Substitutions in a minibinder against regucalcin

The target is regucalcin from Paenibacillaceae: MGDMQAKAELVWDIRAALGEGPVWDHRTGRLLWVDIEGRRVHCYDPSEAGDHRTIQLEQRVGAAVPRTAGGLVLAMQYGLYRLDMETEQLTKLGDPEEGIEGNRFNDGKCDEAGRFWAGTMNMKESEPTGSLYCLEADGSLRRALEGITTSNGLGWSPDNRTMYYIDTPTRRVDAFDYDGETGGISNRRTVISYEGEKGFPDGMTVDNEGMLWIAEWGGWQVSRWNPQTGERIGRIPVPAAQVTSCAFGGEDYSELYITTARSWIPDEQLAEQPQAGGLFRARPGVKGSAAGFYGG

The starting minibinder is: MDKKEKKEIKKLKKLLKKLKKAFKKYEKAKDSGESGEEAAEKLADRAEELMRYIMQVMGEIKDTEDFEFIDEAMKIRFKYALTLSKVR

Co-folded model of the target and the binder:
């Protein structure tokens, strides 16, 4: 089926402090991603023109996702924002965690109904003070989960009946029954365990065969997992210890983009992984699908 | 067998011991009817310290038994984090 020995190639040696949140924008043919600790939104142009763009912000940004109406929705340290790409102006949409010191938004992704799911984390990762929120297309905001330490990978099965979710320090991937019409989730259960495994499950995407691609922080790889069996069925080595997230892109969604980080790695270790913080790409032999955009 | 890995695991064990101490102090403070806020902050600090070091060294760990130790340490840390959520 797919080539489980596919090679990750460095496509942008930008040396992000904490690269995360890749999403393919099919309307522009570009990959959006963030550098959380660098406070940047990056737009990678894979075409021959190589017309990349970086927007510098003044606070941490965990996720940046296209809006159907244009611009981006951002999950940032002090709330949710809309970004106008022409003016680079931010408009605050709300902060469900006003008054909770030491949290920030982390990973976020839109479902096919145009809802923006974004979760928070305790920046010390010492307490489960975070939550998973769902921003509806009509602008209403609800808390879907609480008691989260480090909200991370999320995605949906191809039949749109299962939502997968990672709170990284639990070392699990959980599944929920998912109602695509309402965004309701129920029946939380563990489908993958990282007990005894190298690395932590970080960002995640789902391929068109329903398998999970999970970036493994500290694990030097992205792994492919079958959530029905709980078994790892493939891996792509990455020449950086901190593999943080991945997303399918390219014209036909046959390319897997992989983000990496340099944060909290001592200089002597960084010297042994000079491509850390770069953006990588692989062709794994299976495809993903178009990303959801925020409907609001 | 790796000298660097042995040092890293030794430090992880020390940090886990400090975390366990902080948890015992936190439980004692709660049992005595105190607010427990100072003890909770110390427990959170020890949990952060352990997690940061795990994050720092995870990419260098190769021995299967050391991965298993890290898993056990993380389970203990997670258990304590859940008790902290009851204070907030």

All structures and changes in binding described here are computational predictions, not laboratory measurements.

1. R52→Q/M74→L likely makes a poorer binder than the parent sequence (the best design so far, here the starting one). In the parent, binder R52 on helix 2 forms a salt bridge with target E125, hydrogen-bonds to the M123 backbone and rests against W264. Binder M74 on helix 3 lies against target P169, R171 and F200. The variant cannot be placed reliably on the target, so its contacts are unknown. Glutamine gives up the charge and leucine some reach, and either could matter.

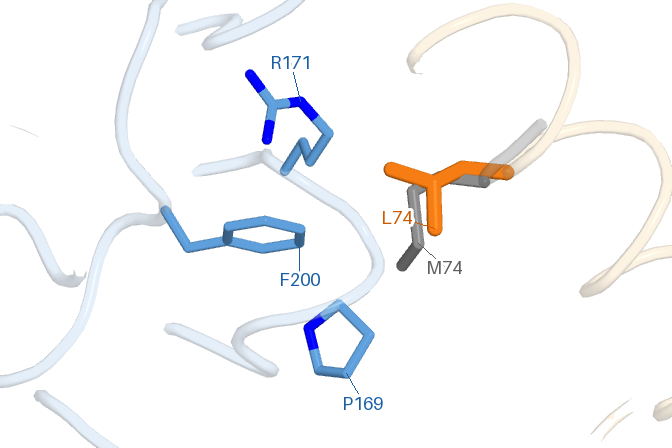
M74→L beside target P169, R171 and F200, with the old side chain in gray, the new one in orange and target residues in blue. Dashes in these pictures mark polar contacts in a single prediction; the discussion ignores those that don't recur across predictions.

2. The complex with a binder bearing E8→Y/S85→Y is predicted to be much looser than with the parent sequence. Binder E8, on helix 1, has no lasting contact with the target, while S85, near the end of helix 3, sits against target P128. Again no dependable binding mode emerges. A tyrosine may be too large for the space beside P128, but an effect of Y8 on the binder itself cannot be excluded.

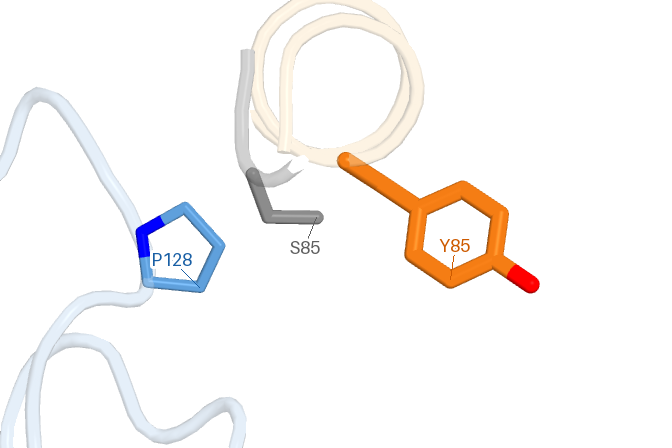
S85→Y near target P128, with the variant laid onto the parent's pose.

3. As far as predicted binding goes, D71→E/M74→L is detrimental. Binder D71, on helix 3, forms a salt bridge with target R171, touches E195 and hydrogen-bonds to the G196 backbone. The longer glutamate keeps only the hydrogen bond, and L74 keeps target F200 but no longer reaches P169 or R171. Binder F67 picks up target G196, but the binder's K4, I54 and Q56 lose their contacts with target E268, F200 and Q269, respectively. Both substitutions preserve chemical character, which suggests that length and shape matter around R171.

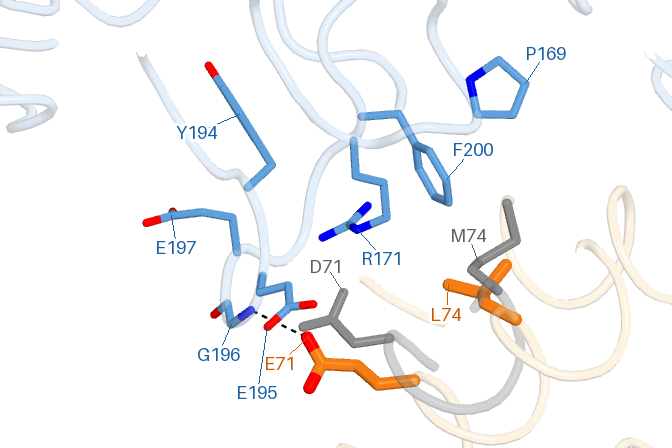
D71→E/M74→L with target P169, R171, Y194 to E197 and F200.

4. In this round we introduce D71→N/L82→F, and the prediction is much looser binding. Asparagine is about the size of aspartate but lacks the charge that pairs with target R171. Binder L82, on helix 3, only grazes target P128 in the parent. The variant has no well-defined position on the target, so loss of the salt bridge is a plausible cause, though it cannot be separated from the added bulk at 82.

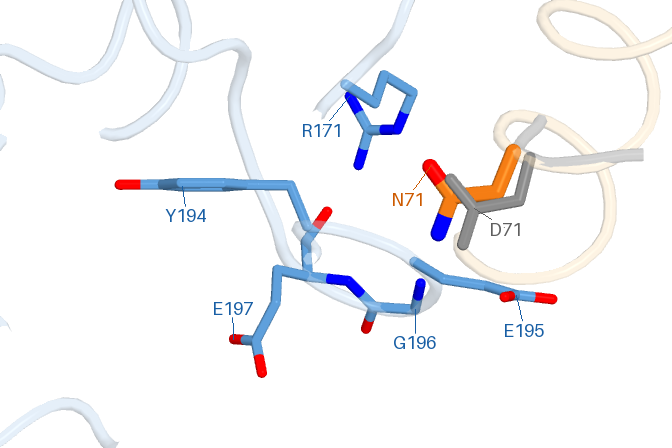
D71→N beside target R171 and Y194 to E197, with the variant laid onto the parent's pose.

5. With A44→G/F67→Y, the binder is likely poorer than the parent sequence. Binder A44, on helix 2, brushes target S126 and E127, and glycine brushes only S126. On helix 3, Y67 leans on target K198 just as the phenylalanine does. The clearer losses are elsewhere: binder M51 leaves target F200, and binder R52 loses its salt bridge to E125. Both lie on helix 2, so glycine, which tends to destabilize helices, may be unsettling that segment.

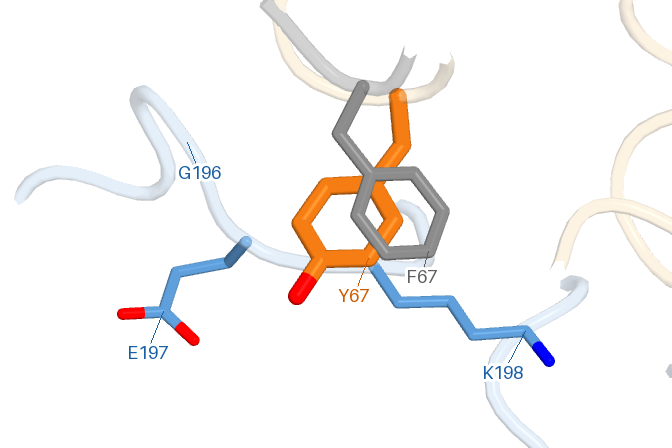
F67→Y beside target G196, E197 and K198.

6. The complex formed with M55→K/Y80→A is predicted to be much tighter, and this variant becomes the parent sequence. Binder M55, on helix 2, lies against target W217 and W264. Lysine gives up W264 but contacts W217, F200 and E125, forming a salt bridge with E125 and a backbone hydrogen bond with W217. It seems well suited here, with a hydrocarbon stem for the rings and a charged tip for the acid. Binder M58 also gains target K198, while the binder's K4 and D45 lose their salt bridges and R52 its hydrogen bond to target M123. Position 80 makes no persistent target contact with either residue, so K55 is the likelier cause, although it is not tested alone.

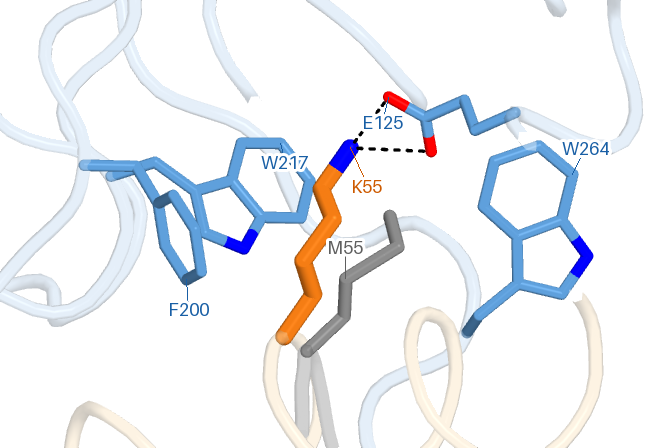
M55→K among target E125, F200, W217 and W264.

7. For binding to the target, M51→Q/M74→R is predicted to be strongly detrimental. In the parent, binder M51 on helix 2 touches target E125, P169 and F200, and M74 shares the P169 and F200 surface from helix 3. The variant finds no convincing placement. Polar groups are probably costly to bury against this nonpolar patch, and an arginine at 74 would also bring positive charge close to target R171.

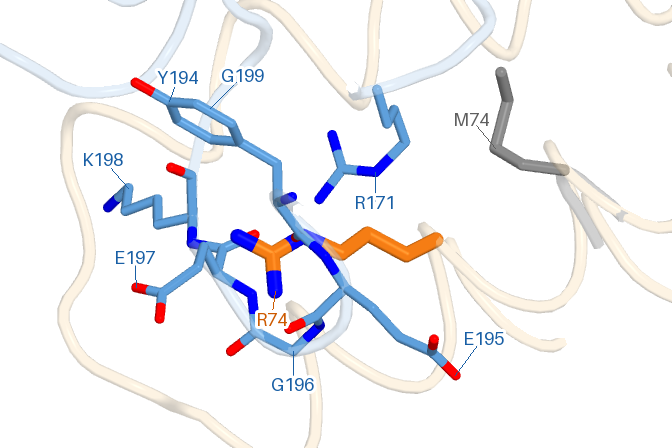
M74→R with target R171 and Y194 to G199, with the variant laid onto the parent's pose.

8. If we introduce E48→L/F67→L, we expect much looser binding. Binder L48, on helix 2, still touches target K124, and L67 still touches target K198. The only contact lost is between binder M51 and target E125, so the contacts do little to explain so large a drop. Removing an acid near one lysine, or a broad ring from beside the other, may cost more than the preserved contacts suggest.

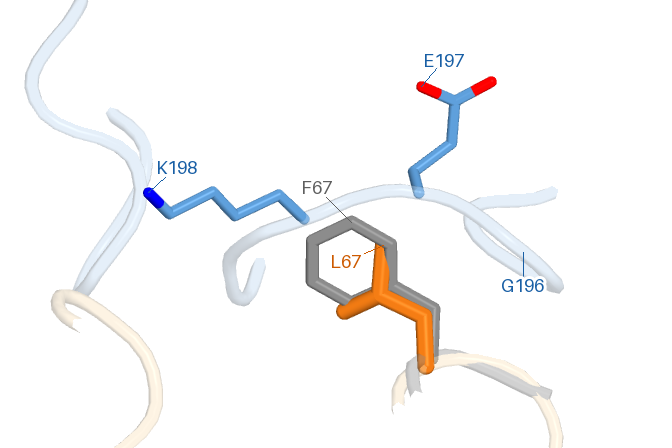
F67→L beside target G196, E197 and K198.

9. M51→F/L84→M likely gives a better binder, and both substitutions are carried forward. Binder F51 meets the same target residues as the methionine, E125, P169 and F200, but a rigid aromatic ring may fit the proline and phenylalanine more snugly. Near the end of helix 3, binder L84 rests on target E127, whereas M84 only skims S126 and E127. The salt bridge from binder K4 to target E268 also returns. The ring is an appealing explanation, but this round does not isolate it.

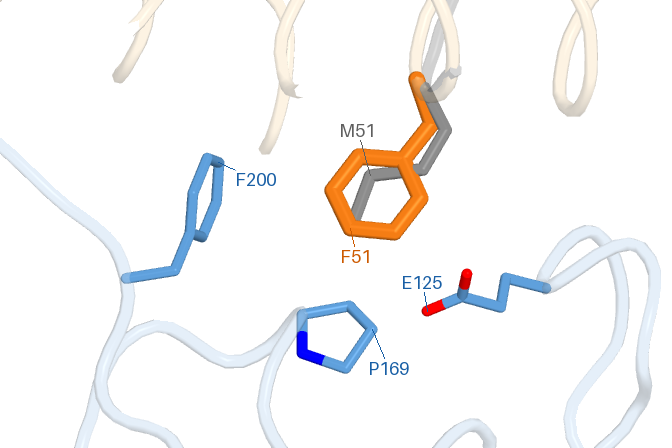
M51→F against target E125, P169 and F200.

10. The complex with a binder bearing T64→E/F78→E is likely tighter, so this variant is the new parent sequence. Both positions are on helix 3, and 64 stays clear of the target before and after. Binder F78 touches target T170 in the starting design but has no stable partner in the parent. Glutamate there forms a salt bridge with target R172, while binder G59 loses a backbone hydrogen bond to target G218. Trading an idle hydrophobic group for a charge pair probably helps, though E64 could contribute indirectly.

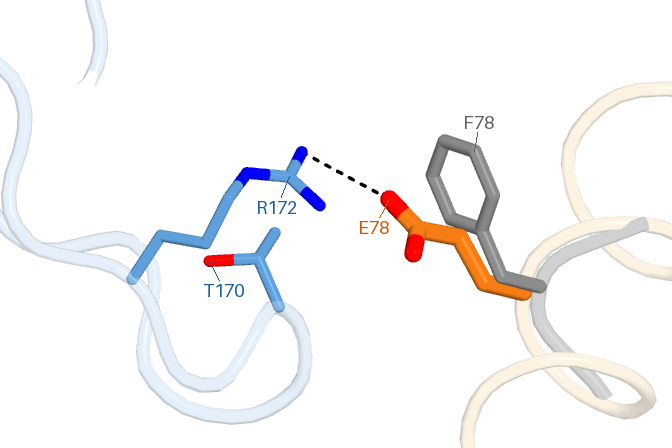
F78→E near target T170 and R172.

11. In terms of modelled binding, R52→Y/D71→E is strongly detrimental. By now binder R52 contacts only target W264, and tyrosine keeps that contact. As in round 3, binder E71 holds on to the target's G196 backbone but loses the salt bridge to R171, leaving its negative charge near target E195 without that partner. Binder Q56 loses target Q269, and M58 leaves G199 and G218. New contacts from binder D45 to target K124 and from K55 to F200 evidently do not compensate. The repeated loss of the R171 pairing suggests that aspartate has the better length, though Y52 may share responsibility.

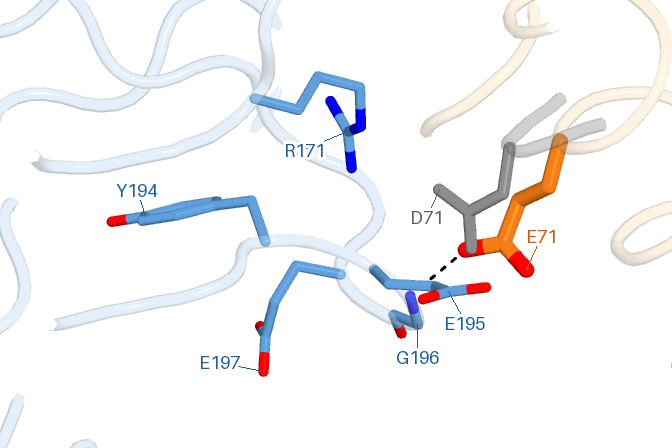
D71→E beside target R171 and Y194 to E197.

12. Introducing I54→L/I61→Q leads to much looser predicted binding. Binder I54, on helix 2, sits against target F200, and I61, in the following loop, makes a backbone hydrogen bond with target K198. The variant's position on the target is too uncertain to read contacts from. Glutamine could in principle make the same backbone bond, so the cause may be a poorer fit of leucine against F200 or disturbed packing within the binder.

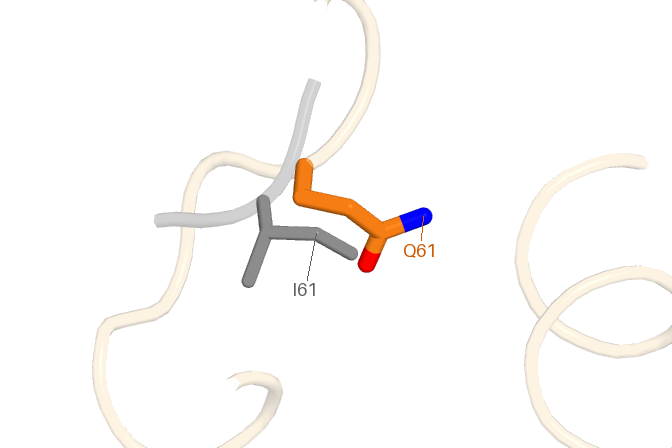
I61→Q, with no target residue close enough to be drawn.

13. F51→H/S85→V likely makes a poorer binder than the parent sequence. Binder H51 retains target E125, P169 and F200 and adds a hydrogen bond to E125. V85 presses on target P128, which the serine now only grazes, and binder K55 gains target F200 and W264. The added contacts therefore do not explain the result. One reading, consistent with rounds 7 and 9, is that position 51 prefers a nonpolar side chain, and the hydrogen bond fails to repay the burial of a polar ring.

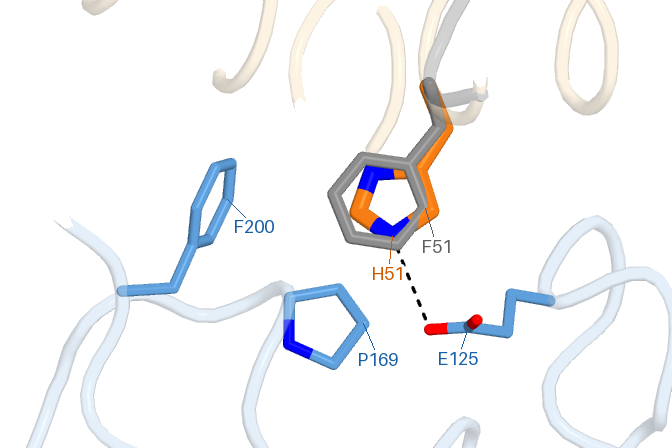
F51→H against target E125, P169 and F200.

14. The complex formed with E60→F/A81→Y is likely looser than with the parent sequence. Binder E60, at the end of helix 2, hydrogen-bonds to target Q269, whereas phenylalanine can only lie against it. On helix 3, A81 makes glancing contact with target S126 and P128. Tyrosine spreads over S126, E127 and P128 and hydrogen-bonds to the E125 and S126 backbone. Meanwhile, binder A47 loses target S126 and binder Q56 loses its backbone bond to Q269. The tyrosine may be displacing helix 2, or the lost bonds to Q269 may simply outweigh its gains.

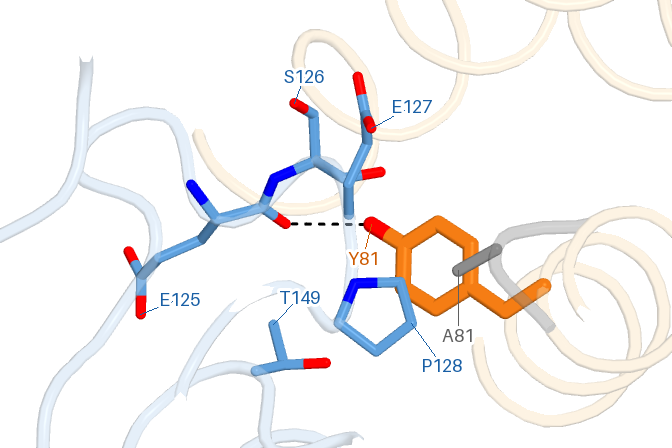
A81→Y beside target E125 to P128 and T149.

The best design is the one from round 10, carrying M51→F/M55→K/T64→E/F78→E/Y80→A/L84→M. It has a confidently modelled interface and is predicted to bind much better than the starting design.

Its sequence is: MDKKEKKEIKKLKKLLKKLKKAFKKYEKAKDSGESGEEAAEKLADRAEELFRYIKQVMGEIKDEEDFEFIDEAMKIREKAALTMSKVR

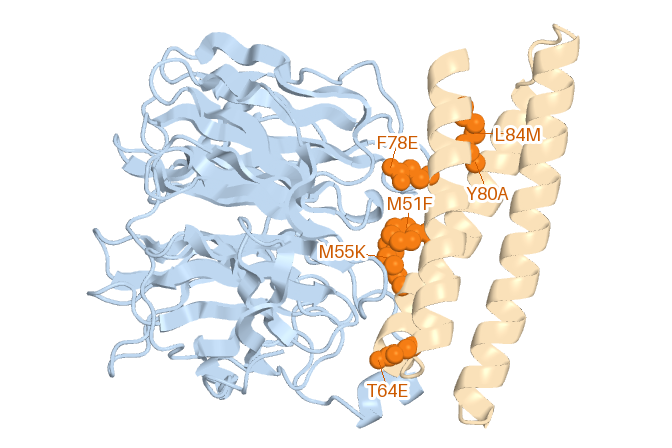
The final complex, with the target in pale blue, the binder in pale orange and the side chains that differ from the start as orange spheres.

For this target, the predictions favor a nonpolar center bordered by well-placed charges, presented on binder helices 2 and 3. Binder F51, I54, M58 and M74 gather around target F200, with F51 and M74 also covering P169. The preferred residues are phenylalanine at 51 and the original isoleucine and methionine at 54 and 74. Around them, the models favor lysine at 55 for target E125 and W217, aspartate at 71 for R171, and glutamate at 78 for R172. Toward the edge, binder F67 lies along target G196 to K198, and E60 hydrogen-bonds to Q269.

The predictions argue against polar residues at 51 or 74, lengthening or neutralizing D71, replacing R52 or F67, placing glycine at 44, and adding aromatic bulk near target P128. Because every substitution comes paired with another, these preferences are inferences. Neither a conservative swap nor an extra contact is a reliable sign of better predicted binding here.